Designing a nanobody against a bacterial GIY-YIG domain-containing protein

Target sequence: MFYIYVLESLKNDSLYIGWTTDLKKRLQEHNQGLNLSTKRHKPWKLIYYEACLNKKDAARREKWLKSTHGWRMFKARIREYVHEKSKDLNRNSTTG

Starting nanobody, numbered sequentially along the chain: QVQLVESVGGLVQPGDSLRLSCAASGPVLSIDIMAWFRQVPGKEREFVSHILFDGRTNYADSVEGRFTISRDSAKRTVYLQMNTLAPEDTAAYYCAAYYAYLDSDGIIRREWSWGQGTLVTVSS

Folding the sequences together gives this model.
Amino acid sequence: MFYIYVLESLKNDSLYIGWTTDLKKRLQEHNQGLNLSTKRHKPWKLIYYEACLNKKDAARREKWLKSTHGWRMFKARIREYVHEKSKDLNRNSTTG
Amino acid sequence: QVQLVESVGGLVQPGDSLRLSCAASGPVLSIDIMAWFRQVPGKEREFVSHILFDGRTNYADSVEGRFTISRDSAKRTVYLQMNTLAPEDTAAYYCAAYYAYLDSDGIIRREWSWGQGTLVTVSS
């Protein structure tokens, strides 16, 4: 089973999209700072995943989610989560 | 980084209307919120209105019913229609956008960008 996953930074609300065969282990590795690209934004929270049986399908899906169109479709998929986060952002919108 | 360019404000009389616009430019993955804030000198910047990625709108109590936020997504532009203006609405009005972009490390970053502000004066 191949998982395409989305992490949200608890530090600064940045997002990371990846794929793995083991979600629990991969999340632990990100939060232990073992990935150079993600360590400065730790800790991370898993907010979404998909699963499929083929590695190439997982890799293509990850890349698509990082495109403008795929990103828009993803936001629509989790629109209520995004809406709830937007309420919190208004309270902190004085930084610039 | 996203740049925001606001329309020129103005000097108007009580009861008048004024429409502000703000255009966003620059490379983005998405613009998730477009908003208007205002600031009276010596006061904290206050929320006026926003429009979210899905079209939902919210207004500060002090402007609800008088101001209307709208957008043209194709032009990446937000508007603020301000009706029944009163001296209390005199402020510098700021456009803001909360946007997402993919950085060189493959992280989707989310940040606020702010316009320079435009002065609206409602004289008595």

All structures and binding changes here come from computation, not experiment.

Problem: Binder S30 in CDR1 hydrogen-bonds to target W71 and K75, and binder L52 in CDR2 rests on target S86. What is the predicted outcome of S30R with L52R?

Solution: A reduction. R30 only grazes its neighbors, R52 finds no lasting partner, and the binder shifts, losing its D32 salt bridge to target K75. Added positive charge probably suits this basic surface poorly.

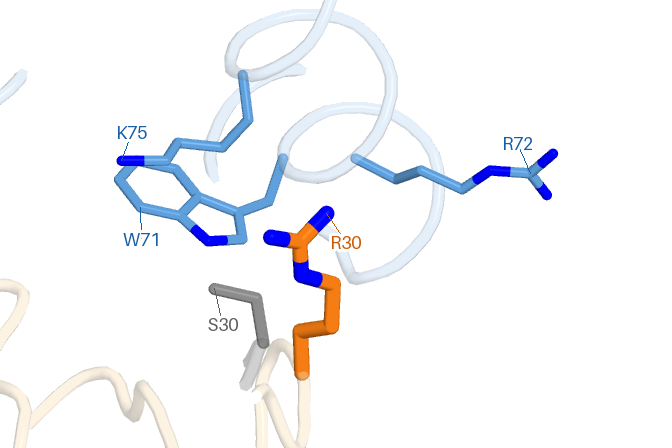
S30R beside target W71, R72 and K75, with the old side chain gray, the new one orange and target residues blue. Here and below, any dashes link polar atoms that lie close in one sampled model; the discussion ignores those that don't recur across predictions.

Problem: Say we make I33F, L102I and I107D. In CDR1, I33 contacts target S86 and L89. In CDR3, L102 brushes target K66, and I107 nestles among target Y16, T38, H41 and W44. Gain, loss or no real change?

Solution: A predicted loss. F33 keeps the same partners and I102 has none. D107 trades its largely aromatic pocket for a salt bridge to target R40, probably a poor exchange.

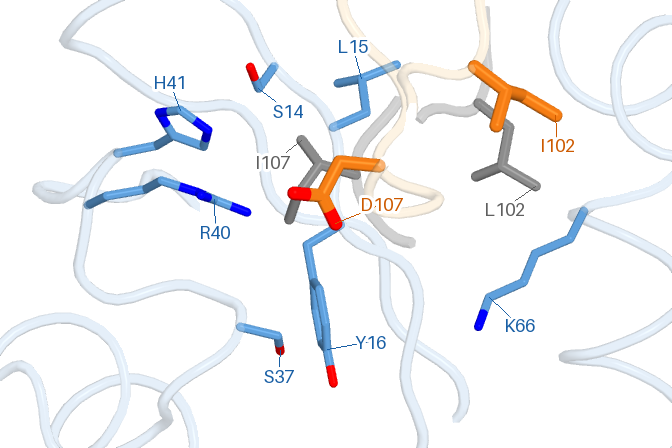
I107D and L102I near target Y16, R40, H41 and K66.

Problem: Binder D32 in CDR1 forms a salt bridge with target K75, and I107 occupies its aromatic pocket. Is D32N with I107F neutral?

Solution: No, it is predicted to be very detrimental. N32 retains only a hydrogen bond to K75, while F107 keeps the pocket contacts and adds target S37. The missing charge pair or the ring's bulk could be responsible.

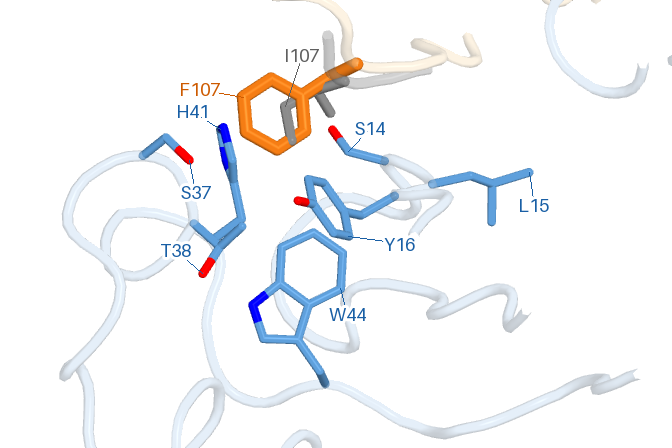
I107F among target Y16, S37, T38, H41 and W44.

Problem: Binder H50 in CDR2 hydrogen-bonds to target N90, and binder Y98 in CDR3 leans on target L89. Should we worry about H50L with Y98R?

Solution: No, predicted binding is about the same. L50 takes over contact with L89, and R98 forms a salt bridge with target D13, perhaps offsetting what is lost. The parent sequence stays.

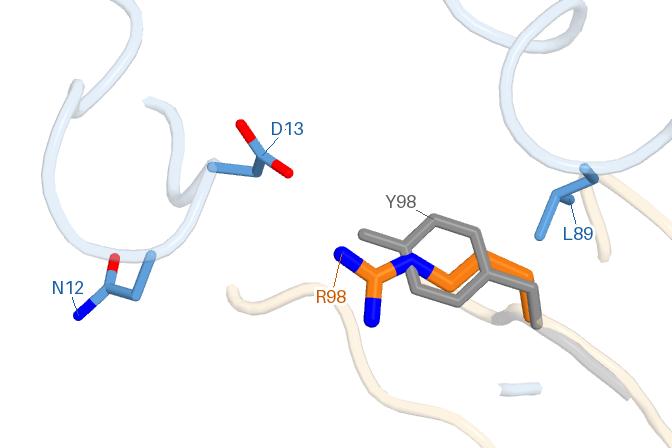
Y98R with target N12, D13 and L89.

Problem: Suppose we introduce L29H, D32Y and R56G. In CDR1, L29 touches target W71 and D32 pairs with target K75. In CDR2, R56 bonds to target E80 and H83 but sits near the like charge of target R79. What happens?

Solution: Predicted binding decreases. H29 still touches W71, and Y32 contacts target W71, K75 and V82, but G56 holds nothing. Losing both salt bridges may outweigh the new packing.

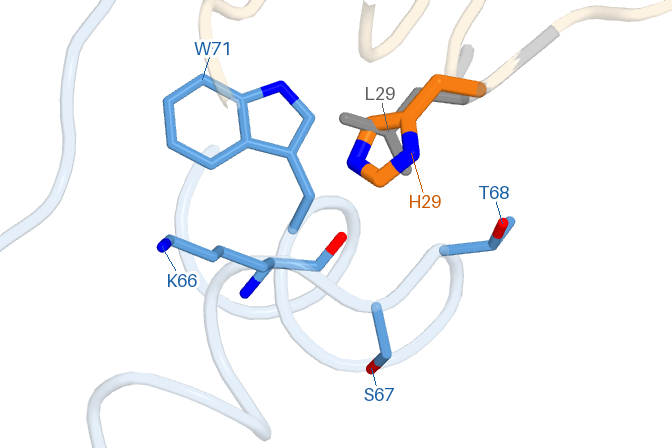
L29H near target K66, S67, T68 and W71.

Problem: Binder F53 in CDR2 lies against target K75, R79 and V82. Binder I108 in CDR3 makes a backbone hydrogen bond with target L15 and contacts target L15, I17 and W71. What happens to affinity with F53W and I108P?

Solution: Predicted affinity falls sharply, and the complex can no longer be modelled reliably. Proline lacks a backbone NH and may disrupt pairing with the target strand, though the larger tryptophan could also contribute.

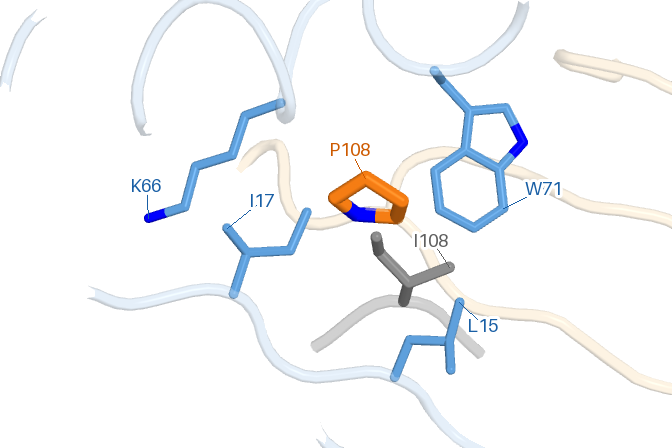
I108P with target L15, I17, K66 and W71.

Problem: Binder V28 in CDR1 skims target T68, and I108 sits against the L15 strand. What is the predicted outcome of V28A with I108L?

Solution: No meaningful shift, so the parent sequence stays. A28 makes no lasting contact. L108 loses target I17 but keeps the backbone bond and contact with L15 and W71, which appears sufficient.

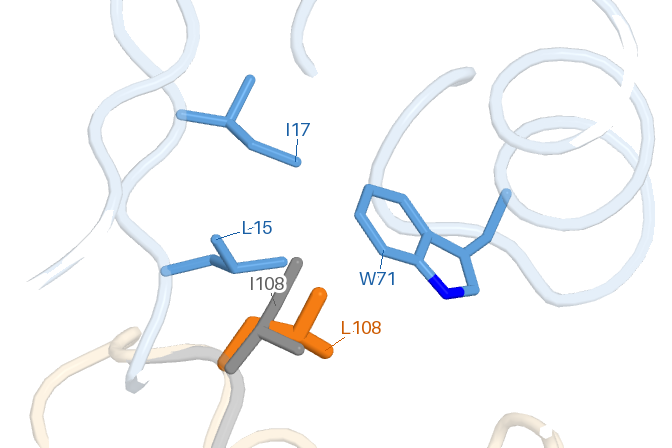
I108L beside target L15, I17 and W71.

Problem: Say we make S30V, R56Y and D105A. S30 bonds to target W71 and K75, R56 bonds to target E80 and H83 near R79, and D105 in CDR3 pairs with target R40. Gain, loss or no real change?

Solution: A predicted gain, and this design becomes the parent sequence. V30 lies against target W71 and R72, Y56 rests on H83, and A105 brushes target S37. Nonpolar packing and relief of repulsion from R79 may outweigh two lost salt bridges, though no mutation can be credited individually.

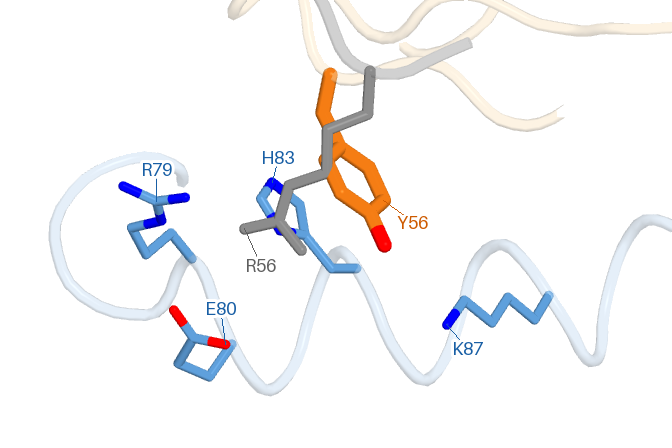
R56Y with target R79, E80, H83 and K87.

Problem: Binder A105 grazes target S37, and I107 contacts target Y16, T38 and H41. Binder R110, also in CDR3, forms a salt bridge with target E8 and bonds to the target D13 backbone. Is combining A105T, I107Y and R110P neutral?

Solution: No, predicted binding is far weaker. T105 has no stable partner, Y107 leaves H41 and bonds to the S37 backbone, and P110 merely rests on target D13 and S14. Losing the arginine's polar anchors is a plausible cause.

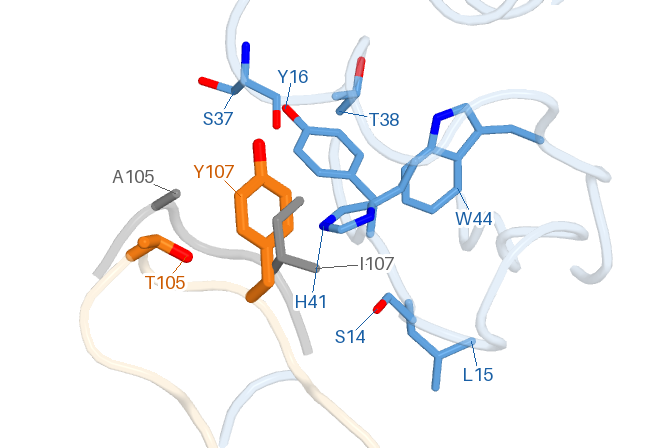
I107Y and A105T near target Y16, S37, T38 and H41.

Problem: Binder Y56 rests on target H83, and binder G106 in CDR3 lightly touches target Y16 and K66. Should we worry about Y56I with G106V?

Solution: Yes, binding is predicted to worsen. V106 settles against Y16, but I56 hardly reaches H83, and binder L29 and D32 lose hydrogen bonds. The ring at 56 or glycine's flexibility at 106 may matter.

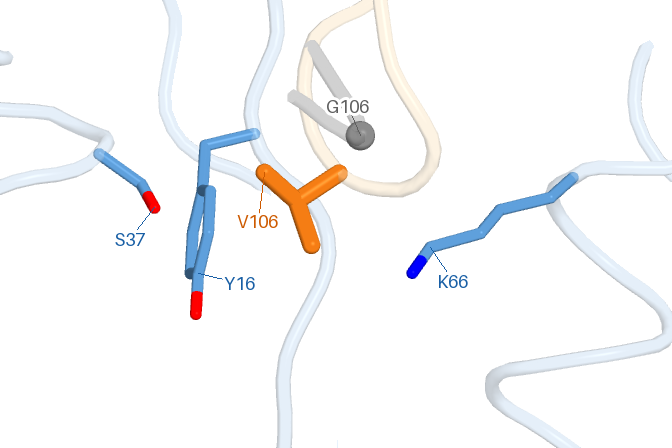
G106V near target Y16, S37 and K66.

Problem: Suppose we introduce V30M and I108V. V30 contacts target W71 and R72, and I108 contacts target L15, I17 and W71. What happens?

Solution: Predicted binding stays put, as does the parent sequence. M30 additionally reaches target K75, while V108 loses I17 but keeps its backbone bond. Both sites seem to tolerate modest nonpolar swaps.

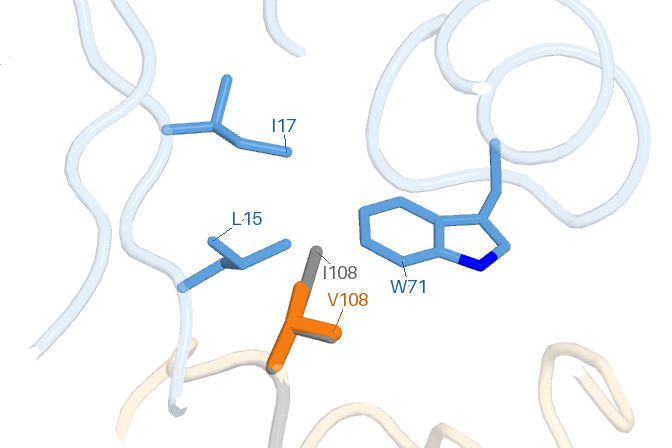
I108V beside target L15, I17 and W71.

Problem: Binder F53 now leans on target K75, and I107 contacts target Y16, T38 and H41. What happens to affinity with F53Y and I107T?

Solution: Predicted affinity falls. Y53 keeps K75 and adds a hydrogen bond to the target A76 backbone, but T107 only skims the pocket. Threonine is probably too small and polar for it.

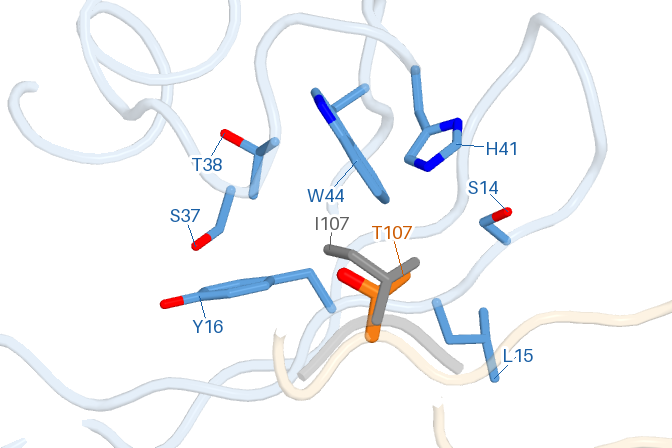
T107, from I107T, near target Y16, T38, H41 and W44.

Problem: Binder L29 contacts target S67, T68 and W71, with a backbone bond to T68, and F53 leans on target K75. What is the predicted outcome of L29E with F53L?

Solution: An improvement, and both mutations join the parent sequence. E29 touches only T68, L53 lies against target R72, and binder I107 regains target W44. Several contacts disappear, so contacts alone do not explain the gain, though negative charge may suit this basic region.

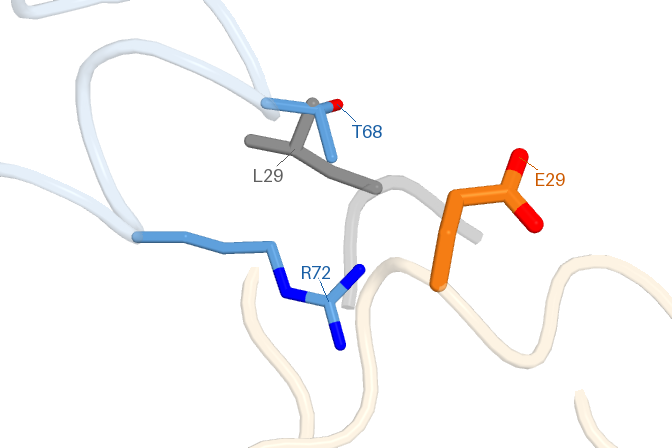
L29E near target T68 and R72, with the old binder overlaid on the new pose.

Problem: Say we make N58R, Y98K and I108E. N58 in CDR2 brushes target S86, K87 and N90, Y98 leans on target L89, and I108 contacts target L15 and I17. Gain, loss or no real change?

Solution: A large predicted loss. The binder shifts, and neither R58 nor K98 finds a lasting partner. E108 keeps the backbone bond and bonds to target W71 and K75, but placing a charge beside nonpolar L15 may be costly.

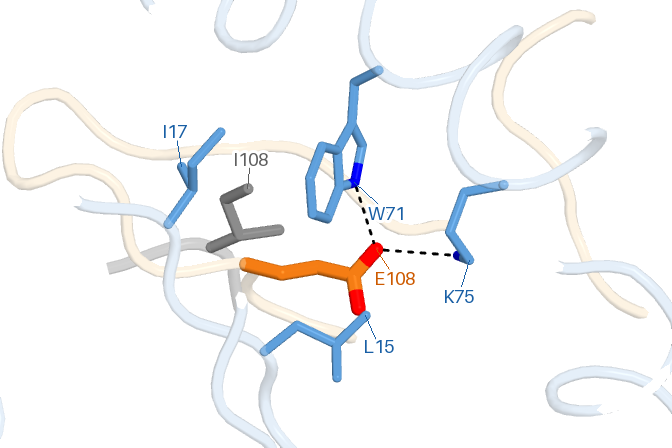
I108E with target L15, I17, W71 and K75.

Problem: Binder E29 touches target T68, and Y98 rests on target L89. Is E29Q with Y98S neutral?

Solution: No, it is predicted to be strongly detrimental. The binder repositions, leaving Q29 grazing target R72 and S98 grazing target K75. Lost charge may contribute, as may leaving L89 uncovered; in the earlier Y98R design, binder L50 took over that contact.

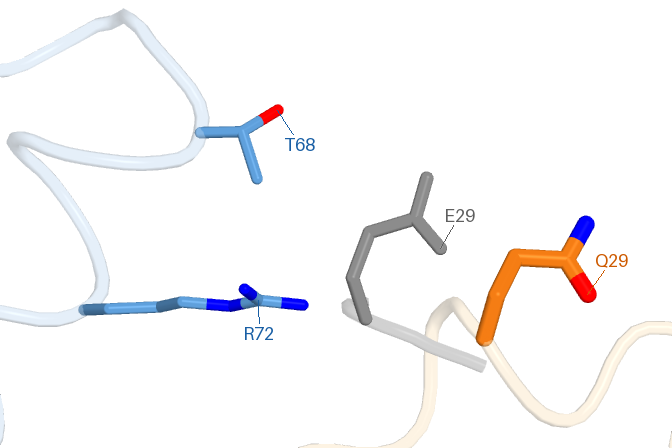
E29Q near target T68 and R72.

Problem: Binder N58 brushes target S86, K87 and N90, I107 fills its pocket, and R110 bonds to target E8 and D13. Should we worry about N58K, I107V and R110K together?

Solution: Yes, binding is predicted to worsen greatly. K58 just reaches K87, V107 keeps only target H41, and K110 loses both bonds and sits near positive target K75. Even these conservative swaps at 107 and 110 seem to loosen CDR3's grip.

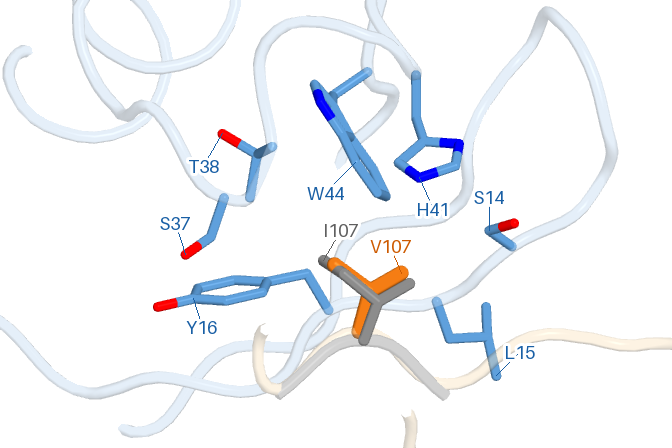
I107V among target Y16, T38, H41 and W44.

The best design carries L29E, S30V, F53L, R56Y and D105A. It has a confidently modelled interface and is predicted to bind better than the start.

Final sequence: QVQLVESVGGLVQPGDSLRLSCAASGPVEVIDIMAWFRQVPGKEREFVSHILLDGYTNYADSVEGRFTISRDSAKRTVYLQMNTLAPEDTAAYYCAAYYAYLDSAGIIRREWSWGQGTLVTVSS

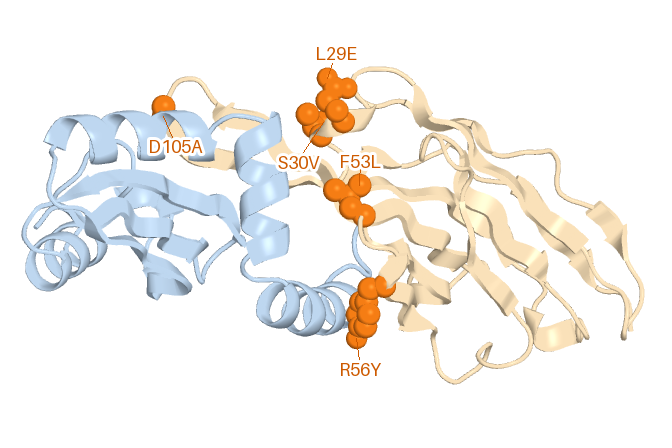
The final complex, with the target pale blue, the binder pale orange and changed side chains as orange spheres.

The predictions favor a CDR3 with isoleucine at 107 among target Y16, T38, H41 and W44, an aliphatic residue at 108 whose backbone pairs with target L15, and arginine at 110 reaching target E8 and D13. Along the target's helices, they favor binder D32 paired with K75, Y56 on H83, and cover for L89, here from Y98. Glutamate at 29, a nonpolar residue at 30 and leucine at 53 also fit.

Since mutations always came in groups, individual roles remain inferences. With that caution, the predictions argue against proline or charge at 108, replacing I107 or R110, removing the charge at 32, and adding positive residues at 30, 52 or 58, near the target's basic helices.